The target is a ribosomal protein eL8/eL30/eS12/Gadd45 domain-containing protein from the FCB group of bacteria, and the binder is a nanobody. Each is numbered sequentially along its own chain.

Target sequence: MALLGIARRAGAVASGTGSTRRALKEGRARLVLFAQDASETQRDKVMKLLVHGRTPRAIVGTREALGLAVGSAPVSAVAVTDKELAKELIARLAVKSAIPVANGSRR

Starting binder: QVQLVESGGGLVQPRGSLRLSCAASGFNFDIYDFSWYRQAPGKEREMVSTIDIFGSFINYSDSVKGRFTISRDNAKNTVYLHMNSLKPEDTAVYYCNASNGYDDPWGQGTQVTVSS

This is the structural model for those sequences.
């Protein structure tokens, strides 16, 4: 997704399980994206923080594709920390069940 | 556009079983937590069960715990409610609800009637 690459360049992404959990605990997470091939242990570490609130969440691409989209190694989860970019991302994800994961373009 | 269609309701005898289905279309199923609610005549709508996007965090109301099982099949874009040991007080219209934190679409409902 092109918007995820934009969010990364704007400094509005926390990449990886640890950073995502930290963003959630600090109230900075506006959307959490999970890789479809994340291990149950890794995804549950994040999900247990989400079940206490209404922060949007979505399953997208693979760990590899998600890492590429945010300019990193493969990751199981990322948090989008900008509210307007998160709203736009979730709106686009809601339209199609097979939305392609962005290739991590760096512009 | 997001559509949720419930099915599988009907008339059933006490202690009987039913499986409700909630078929989702026009949207990405993988961004929604799902819930079943029910509303009997003259009563407020109440939560029956909830399931997260992965199926790892599931809740039931005390009135159905041990008798009902929620599940989801993301490959088929469908949520199920298996209802066992049905009682007359389970008679209600059952609604499927999806939530992604921004948008909470509802289905039209399916009638479940439990009679002796």
């Amino acid at each position: 997704m092109a918007l995820l690459g934009i969010a990364r360049r704007a400094g509005a992404v926390a990449s990886g399980t640890g950073s995502t959990r930290r963003a959630l605990k600090e109230g900075r997470a506006r959307l959490v994206l999970f890789a479809q091939d994340a291990s149950e242990t890794q995804r549950d570490k994040v999900m247990k923080l989400l079940v206490h609130g209404r922060t949007p969440r979505a399953i997208v691409g693979t760990r590899e594709a998600l890492g590429l989209a945010v300019g990193s190694a493969p990751v199981s989860a990322v948090a989008v920390t900008d509210k307007e970019l998160a709203k736009e991302l979730i709106a686009r994800l809601a339209v199609k069940s097979a939305i392609p994961v962005a290739n991590g373009s760096r512009r | 556009q997001v559509q949720l269609v419930e099915s599988g309701g009907g008339l059933v005898q006490p202690r009987g079983s039913l499986r409700l289905s909630c078929a989702a279309s026009g949207f990405n199923f993988d961004i929604y937590d799902f819930s079943w609610y029910r509303q009997a005549p003259g009563k407020e709508r109440e939560m029956v069960s909830t399931i997260d996007i992965f199926g790892s965090f599931i809740n039931y109301s005390d009135s159905v715990k041990g008798r009902f099982t929620i599940s989801r099949d993301n490959a088929k874009n469908t949520v199920y409610l298996h209802m066992n040991s049905l009682k007359p007080e389970d008679t209600a219209v059952y609604y499927c609800n999806a939530s992604n934190g921004y948008d909470d679409p509802w289905g039209q409902g399916t009638q479940v009637t439990v009679s002796s």

The site on the target joins two helical stretches (R43, D44, M47, K48 and V51; then K83, A86, K87, I90, L93 and A94) to strand residues F34, A35, R57, A58 and I59, with R54, P56 and K96 in nearby loops. It is a greasy surface edged with positive charge. All structures and binding outcomes here are computed, not measured, so read them as predictions rather than laboratory findings. "The reference" always means the best design so far, which at first is the starting binder.

Problem: My supervisor asks me to check the I31->W mutation in CDR1 of the binder. Is this version predicted to bind better than the reference?

Solution: No, the two are predicted to be on par, so the starting binder remains the reference. Binder I31 nestles against target A58, I90, L93 and A94. W31 keeps A58 and L93, adds I59, and its side chain hydrogen-bonds to the backbone of I59, but it loses I90 and A94 as the pose shifts. The likely reading is that the larger aromatic ring trades some contacts for others.

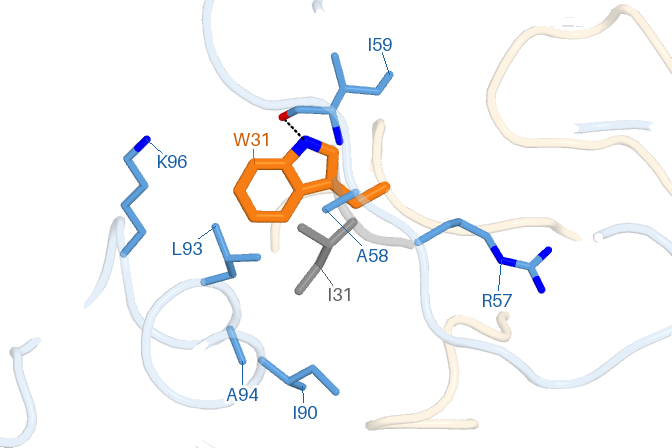
In this close-up, the old binder side chain is gray, the new one of I31->W is orange, and target residues including A58, I59, I90, L93 and A94 are blue. Here and below, any dashes link polar atoms that lie close in one sampled model; the text counts only contacts that most of the models share.

Problem: Imagine a binder that differs from the reference only by D30->N/D33->Q/F34->M in CDR1 and S99->Y in CDR3. How does its predicted affinity compare?

Solution: Higher predicted affinity than the reference, by a plain margin, so this version becomes the new reference. N30 keeps the backbone-to-backbone hydrogen bond with target I59. D33 gives up its salt bridge with target R57, but binder D52 now forms one there. Y99 hydrogen-bonds to target R54, while binder D104 loses its salt bridge with that residue. Position 34 has no steady contact before or after. One inference is that R57 still has its charge matched, only by a different aspartate; the four mutations cannot be credited separately.

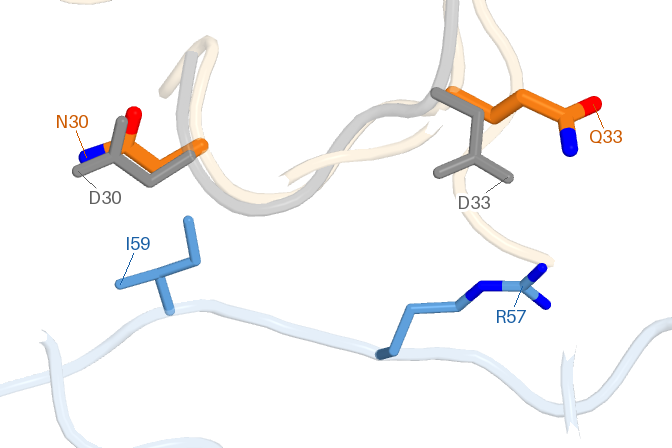
Binder mutations D30->N and D33->Q are shown with target residues R57 and I59.

Problem: Describe the predicted binding consequence of I31->L in CDR1, F54->Y in CDR2 and Y99->L in CDR3, made together.

Solution: Decline, and a large one; the reference stays. In the reference, I31 rests on target A58, L93 and A94, F54 sits among F34, R43, M47 and I59, and Y99 hydrogen-bonds to R54. The model offers no trustworthy pose for the variant, so its new contacts cannot be read. L99 cannot make a side-chain hydrogen bond, which may contribute, but the mutations are not separated.

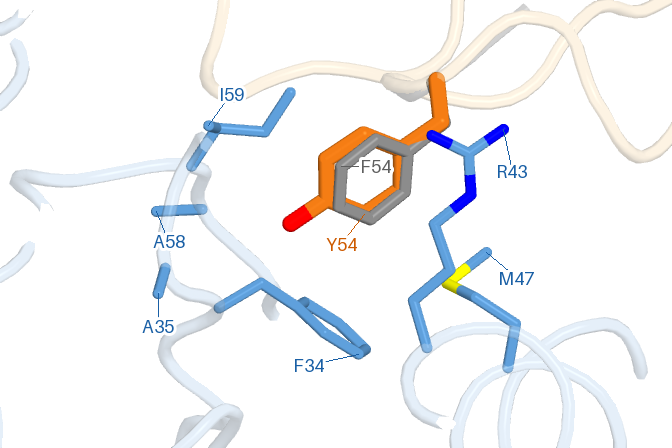
Binder F54->Y is laid onto the earlier design's pose, near target residues F34, R43, M47 and I59.

Problem: Judge the I53->F/F54->Q/F57->L variant, changed entirely within CDR2: does predicted binding to the target drop?

Solution: Yes, it drops sharply in the prediction, and the reference is kept. I53 lies against target F34, R57, A58 and I59; F54 against F34, R43, M47 and I59; and F57 against D44, M47, K48 and V51. The variant's placement is too uncertain to show what replaces these contacts. A plausible contributor is the polar Q54, poorly matched to a largely greasy surface, although any of the three could matter.

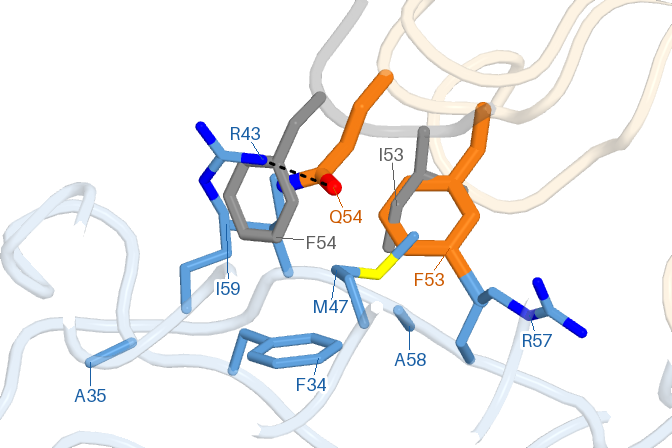
Binder mutations I53->F and F54->Q are shown with target residues including F34, R43, M47, R57, A58 and I59.

Problem: The next version to check carries F27->Q/N28->W in CDR1 and Y102->S in CDR3. Is it predicted to be a better binder than the reference?

Solution: No, it is predicted to be a poorer binder, and the reference does not change. Q27 gains a firmer contact with target A94. N28, however, had a side-chain hydrogen bond to the backbone of L93 and a backbone-to-backbone one with A94, and W28 has neither. S102 keeps only a faint touch on I90, where Y102 covered K87 and I90. Y99 now bonds to the backbone of R54 instead of its side chain. The small serine probably covers too little surface, but its share of the loss is unknown.

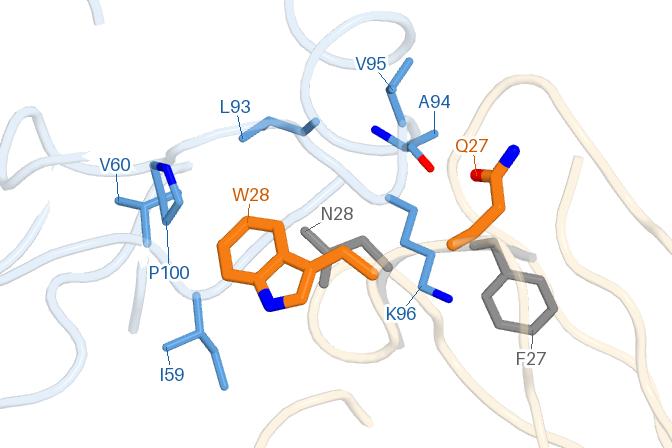
Binder mutations N28->W and F27->Q are shown with target residues including L93, A94 and K96.

Problem: Suppose the only differences from the reference are N28->D/I31->V in CDR1 and F57->L in CDR2. How does predicted affinity for the target compare?

Solution: Lower predicted affinity than the reference, which stays in place. D28 loses both hydrogen bonds that N28 makes, to target L93 and A94, and keeps only slight contact there. V31 still rests on A58, L93 and A94. L57 holds M47 and V51 but gives up D44 and K48. Leucine lacks phenylalanine's broad ring, a likely reason for the narrower contact, though the decline belongs to the trio.

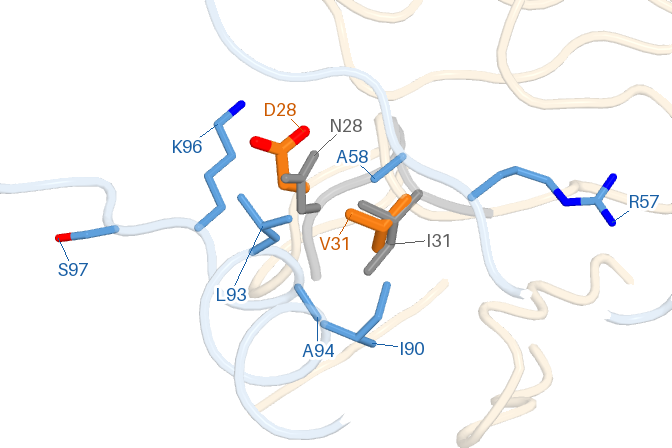
Binder mutations I31->V and N28->D are shown with target residues including A58, I90, L93, A94 and K96.

Problem: What is the predicted effect on binding of N30->S in CDR1 with Y99->Q/Y102->L in CDR3?

Solution: Decline, of plain size, so the reference carries on. S30 loses the backbone hydrogen bond that N30 makes with target I59 and only grazes A58 and I59. Q99 preserves the hydrogen bond to R54. L102 moves from K87 and I90 to I90 and A91. Losing the tyrosine ring may weaken the grip on K87, but S30 changes too, so neither can be singled out.

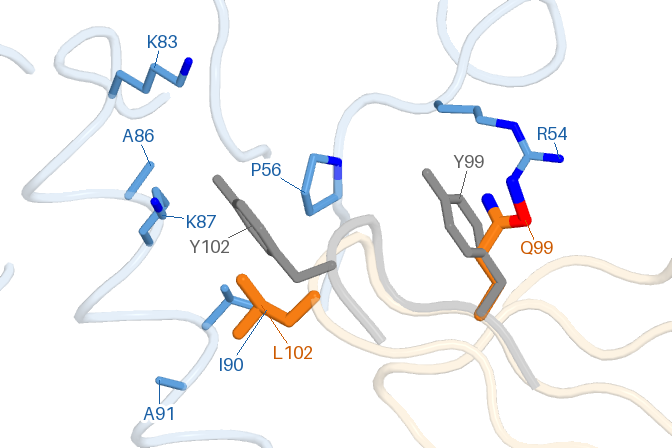
Binder mutations Y102->L and Y99->Q are shown with target residues including R54, K87, I90 and A91.

Problem: Judge F27->Q, a single mutation at the start of CDR1: does predicted binding drop?

Solution: No, it climbs, and by a large predicted margin; this version becomes the new reference. F27 makes only light contact with target A94, while Q27 settles against it. Elsewhere, the side chain of binder Q33 now hydrogen-bonds to target R57, and that of Y102 to the backbone of K87. Because nothing else is mutated, the gain belongs to F27->Q. Glutamine's polarity may suit this edge of the interface better, although the new contacts look modest beside so large a gain.

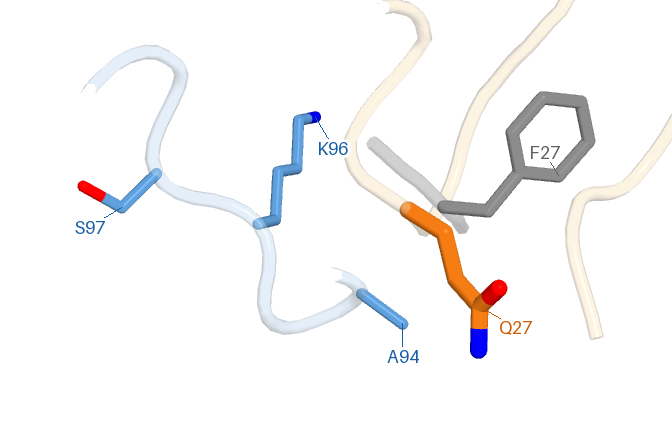
Binder F27->Q is shown with target residues A94, K96 and S97.

Problem: A colleague wants a second opinion on D52->T/I53->E/F57->H, all in CDR2. Is this version predicted to outbind the reference?

Solution: No, it is predicted to be a far poorer binder, and the reference stands. D52 touches target M47 and forms a salt bridge with R57; I53 lies on F34, R57, A58 and I59; F57 covers D44, M47, K48 and V51. No reliable pose emerges for the variant. Uncharged T52 cannot form that salt bridge, a probable cost, but the mutations at 53 and 57 are just as much part of the result.

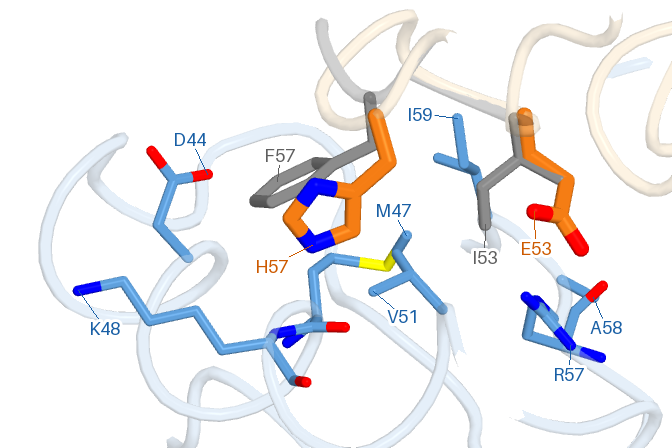
Binder mutations I53->E and F57->H are laid onto the earlier design's pose, near target residues including D44, M47, K48, V51, R57 and I59.

Problem: Take the reference and introduce Q27->F in CDR1, I53->F in CDR2 and Y99->N/Y102->F in CDR3. How does its predicted affinity compare?

Solution: Much lower predicted affinity than the reference, which is retained. Q27 rests on target A94, I53 on F34, R57, A58 and I59, and Y99 on R54. Y102 covers P56, K87 and I90 and hydrogen-bonds to the backbone of K87. The variant's pose cannot be trusted, so its contacts stay unknown. F102 has no hydroxyl with which to keep that hydrogen bond, which may be one cost among several.

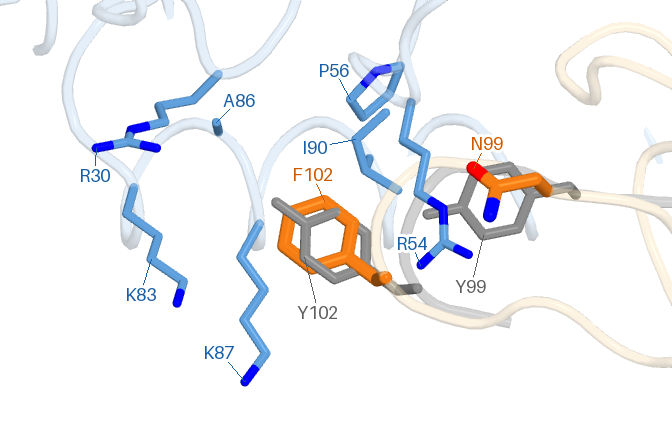
Binder mutations Y102->F and Y99->N are shown with target residues including R54, P56, K87 and I90.

Problem: Give a verdict on the predicted binding consequence of N28->Y in CDR1, I53->V/F54->M in CDR2 and N100->Y in CDR3.

Solution: Decline, again large, leaving the reference unchanged. N28 hydrogen-bonds to target L93 and A94, I53 and F54 fill the area around F34, R43, M47, R57, A58 and I59, and N100 only brushes P56 and I90. The prediction does not settle on a dependable pose. V53 is smaller than isoleucine and may fill its place less well, but the mutations cannot be told apart.

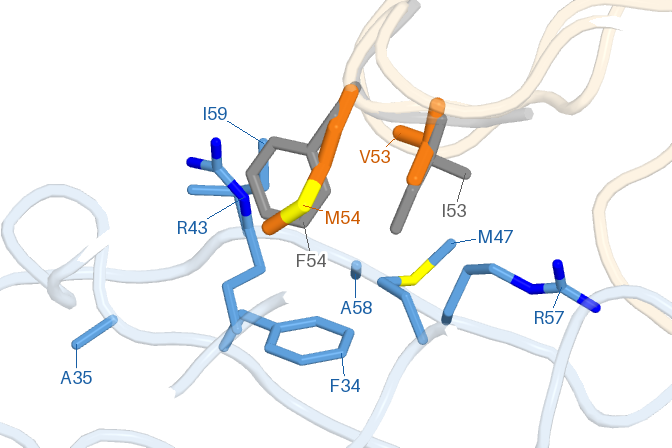
Binder mutations F54->M and I53->V are shown with target residues including F34, R43, M47, R57, A58 and I59.

Problem: Judge I53->M, one mutation in CDR2: does predicted binding to the target drop?

Solution: Yes, it drops by a large predicted margin, and the reference remains. M53 still meets target F34, R57 and I59 and adds M47, but loses A58. The whole pose shifts: N28 loses its hydrogen bonds to L93 and A94, and Q27 leaves A94. I31 reaches I59, S56 bonds to D44, and Y99 bonds to the backbone of R54, without rescuing the score of the design. Methionine's longer, more flexible chain perhaps fits less neatly here.

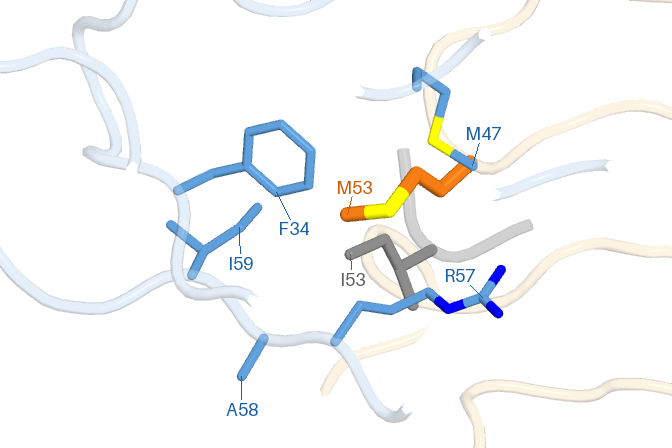
Binder I53->M is shown with target residues F34, M47, R57, A58 and I59.

Problem: The version now on my desk has Q33->K in CDR1, I58->T just after the CDR2 contacts, and Y99->Q in CDR3. Is it predicted to be the better binder?

Solution: Yes, it is predicted to be plainly better, and it becomes the new reference. Q33 bonds to target R57; K33 leaves it and hydrogen-bonds through its side chain to the backbone of V51. Position 58 has no steady contact either way, and Q99 touches R54 only lightly. I31 gains I90, and S56 gains a hydrogen bond to R43. Like charges repel, which probably helps explain why K33 turns from R57, but the gain belongs to all three mutations together.

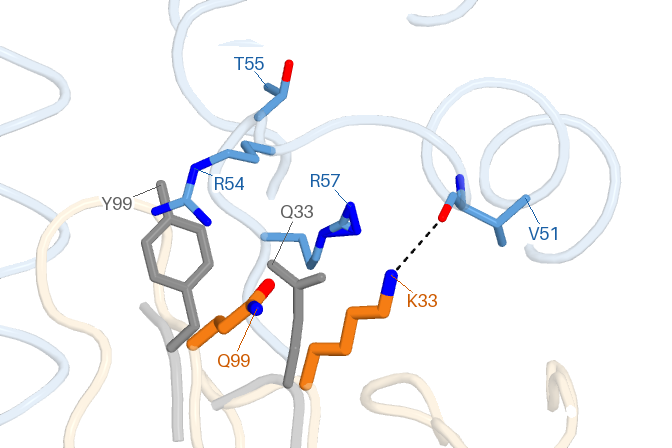
Binder mutations Q33->K and Y99->Q are shown with target residues V51, R54, T55 and R57.

Problem: Imagine the reference with I31->M in CDR1, F54->I in CDR2 and Y102->E in CDR3. How does its predicted affinity compare?

Solution: Far lower predicted affinity, so the reference holds. M31 keeps contact with target A58, I90, L93 and A94. I54 retains R43, M47 and I59 but loses F34. E102 merely grazes K87 and I90 and no longer reaches P56. N30 also loses its backbone hydrogen bond with I59, I53 its contact with I59, and S56 its bond to R43. E102 has no aromatic ring to cover I90, a likely part of a shared loss.

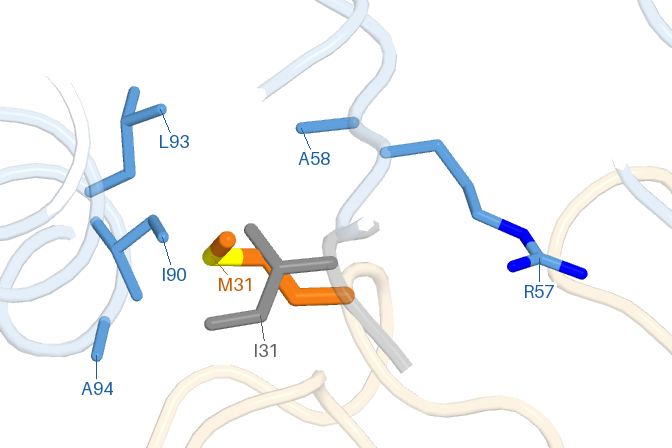
Binder I31->M is shown with target residues R57, A58, I90, L93 and A94.

Problem: One word, please, for the predicted binding consequence of I53->L, a lone mutation in CDR2.

Solution: None: predicted binding is about the same, and the reference is not replaced. L53 keeps target F34, R57, A58 and I59 and adds M47. D52 also gains contact with R57 beyond its salt bridge, while S56 loses its hydrogen bond to R43. Leucine and isoleucine are similar in size and greasiness, which probably explains the tolerance.

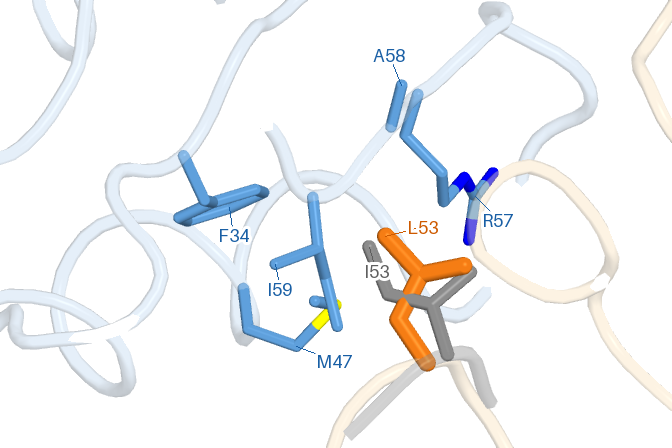
Binder I53->L is shown with target residues F34, M47, R57, A58 and I59.

Problem: Judge the Q27->F/Q99->N/Y102->F variant, mutated in CDR1 and CDR3: does predicted binding drop?

Solution: Yes, it falls a long way in the prediction, and the reference is kept. F27 only skims target A94, where Q27 sits firmly. N99 loses the light touch on R54. F102 still covers P56, K87 and I90, yet K33 loses its hydrogen bond to the backbone of V51. The return of a greasy side chain at 27 is a reasonable suspect, but the mutations arrive together.

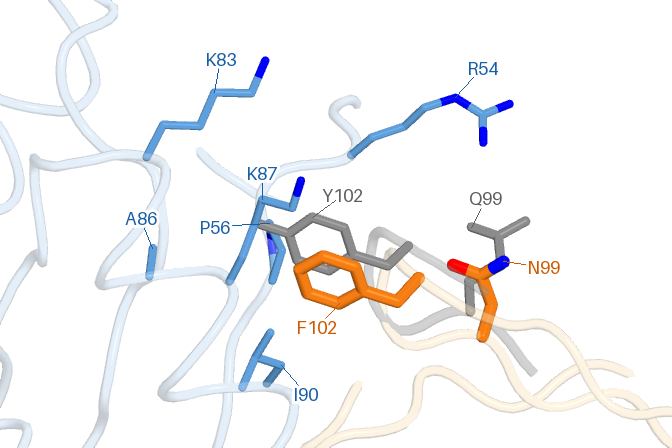
Binder mutations Y102->F and Q99->N are shown with target residues including R54, P56, K87 and I90.

Problem: One more version to verify: N30->D, alone in CDR1. Is it predicted to bind better than the reference?

Solution: No, it is predicted to be a poorer binder, by a plain margin, and the reference stays. D30 keeps both the backbone hydrogen bond and the contact with target I59. The visible loss is next door, where I31 lets go of I90 and L93. The added negative charge may be unwelcome here, but the contacts do not show why.

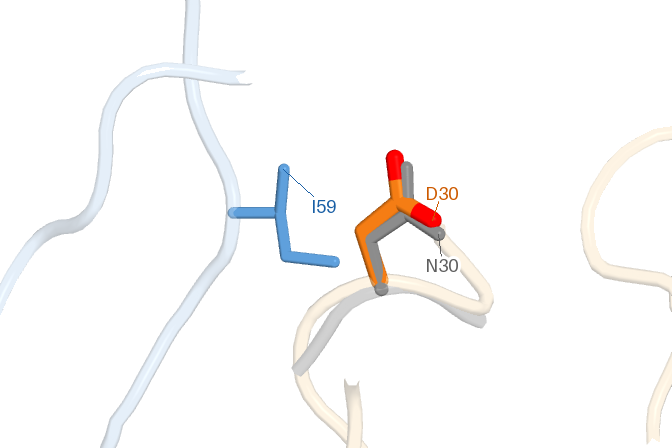
Binder N30->D is shown with target residue I59.

The overall best is therefore the version with K33, T58 and Q99, predicted to bind far better than the starting binder.

Final binder: QVQLVESGGGLVQPRGSLRLSCAASGQNFNIYKMSWYRQAPGKEREMVSTIDIFGSFTNYSDSVKGRFTISRDNAKNTVYLHMNSLKPEDTAVYYCNAQNGYDDPWGQGTQVTVSS

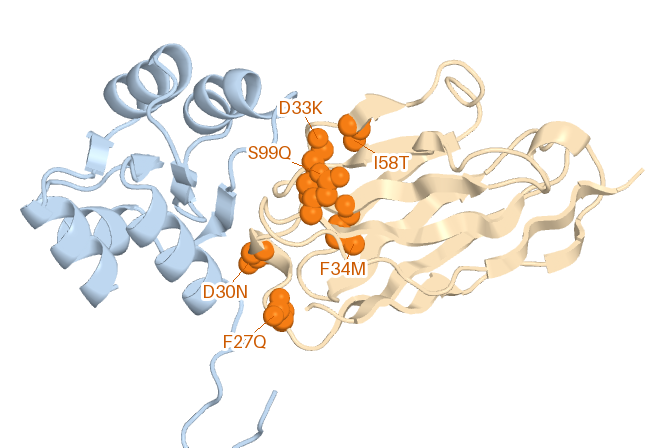
The whole final complex shows the target in pale blue and the binder in pale orange, with side chains that differ from the start as orange spheres.

What does this target want from a binder? The predictions favor a greasy CDR2 center. At 53, isoleucine or leucine serves equally well, while methionine alone costs a great deal; phenylalanine, valine and glutamate appear only in combinations that fall. Phenylalanine at 54 and 57 is the safest choice, since every replacement there sits in a declining group, though none is tested alone. D52 is worth keeping for its salt bridge with target R57.

In CDR1, glutamine at 27 is clearly preferred to phenylalanine. Asparagine at 28 supplies hydrogen bonds to target L93 and A94, and its replacements occur only in losing groups. At 30, asparagine is favored over aspartate. Isoleucine at 31 suits the greasy patch, with tryptophan about equal in the starting binder. Lysine at 33 belongs to the best combination, but its own share is unproven.

In CDR3, tyrosine at 102 offers a broad ring over target P56, K87 and I90; serine, leucine, phenylalanine and glutamate all appear in weaker groups. Position 99 seems freer, and D104 can pair with target R54. The main things to avoid are phenylalanine at 27, methionine at 53 and a negative charge at 30.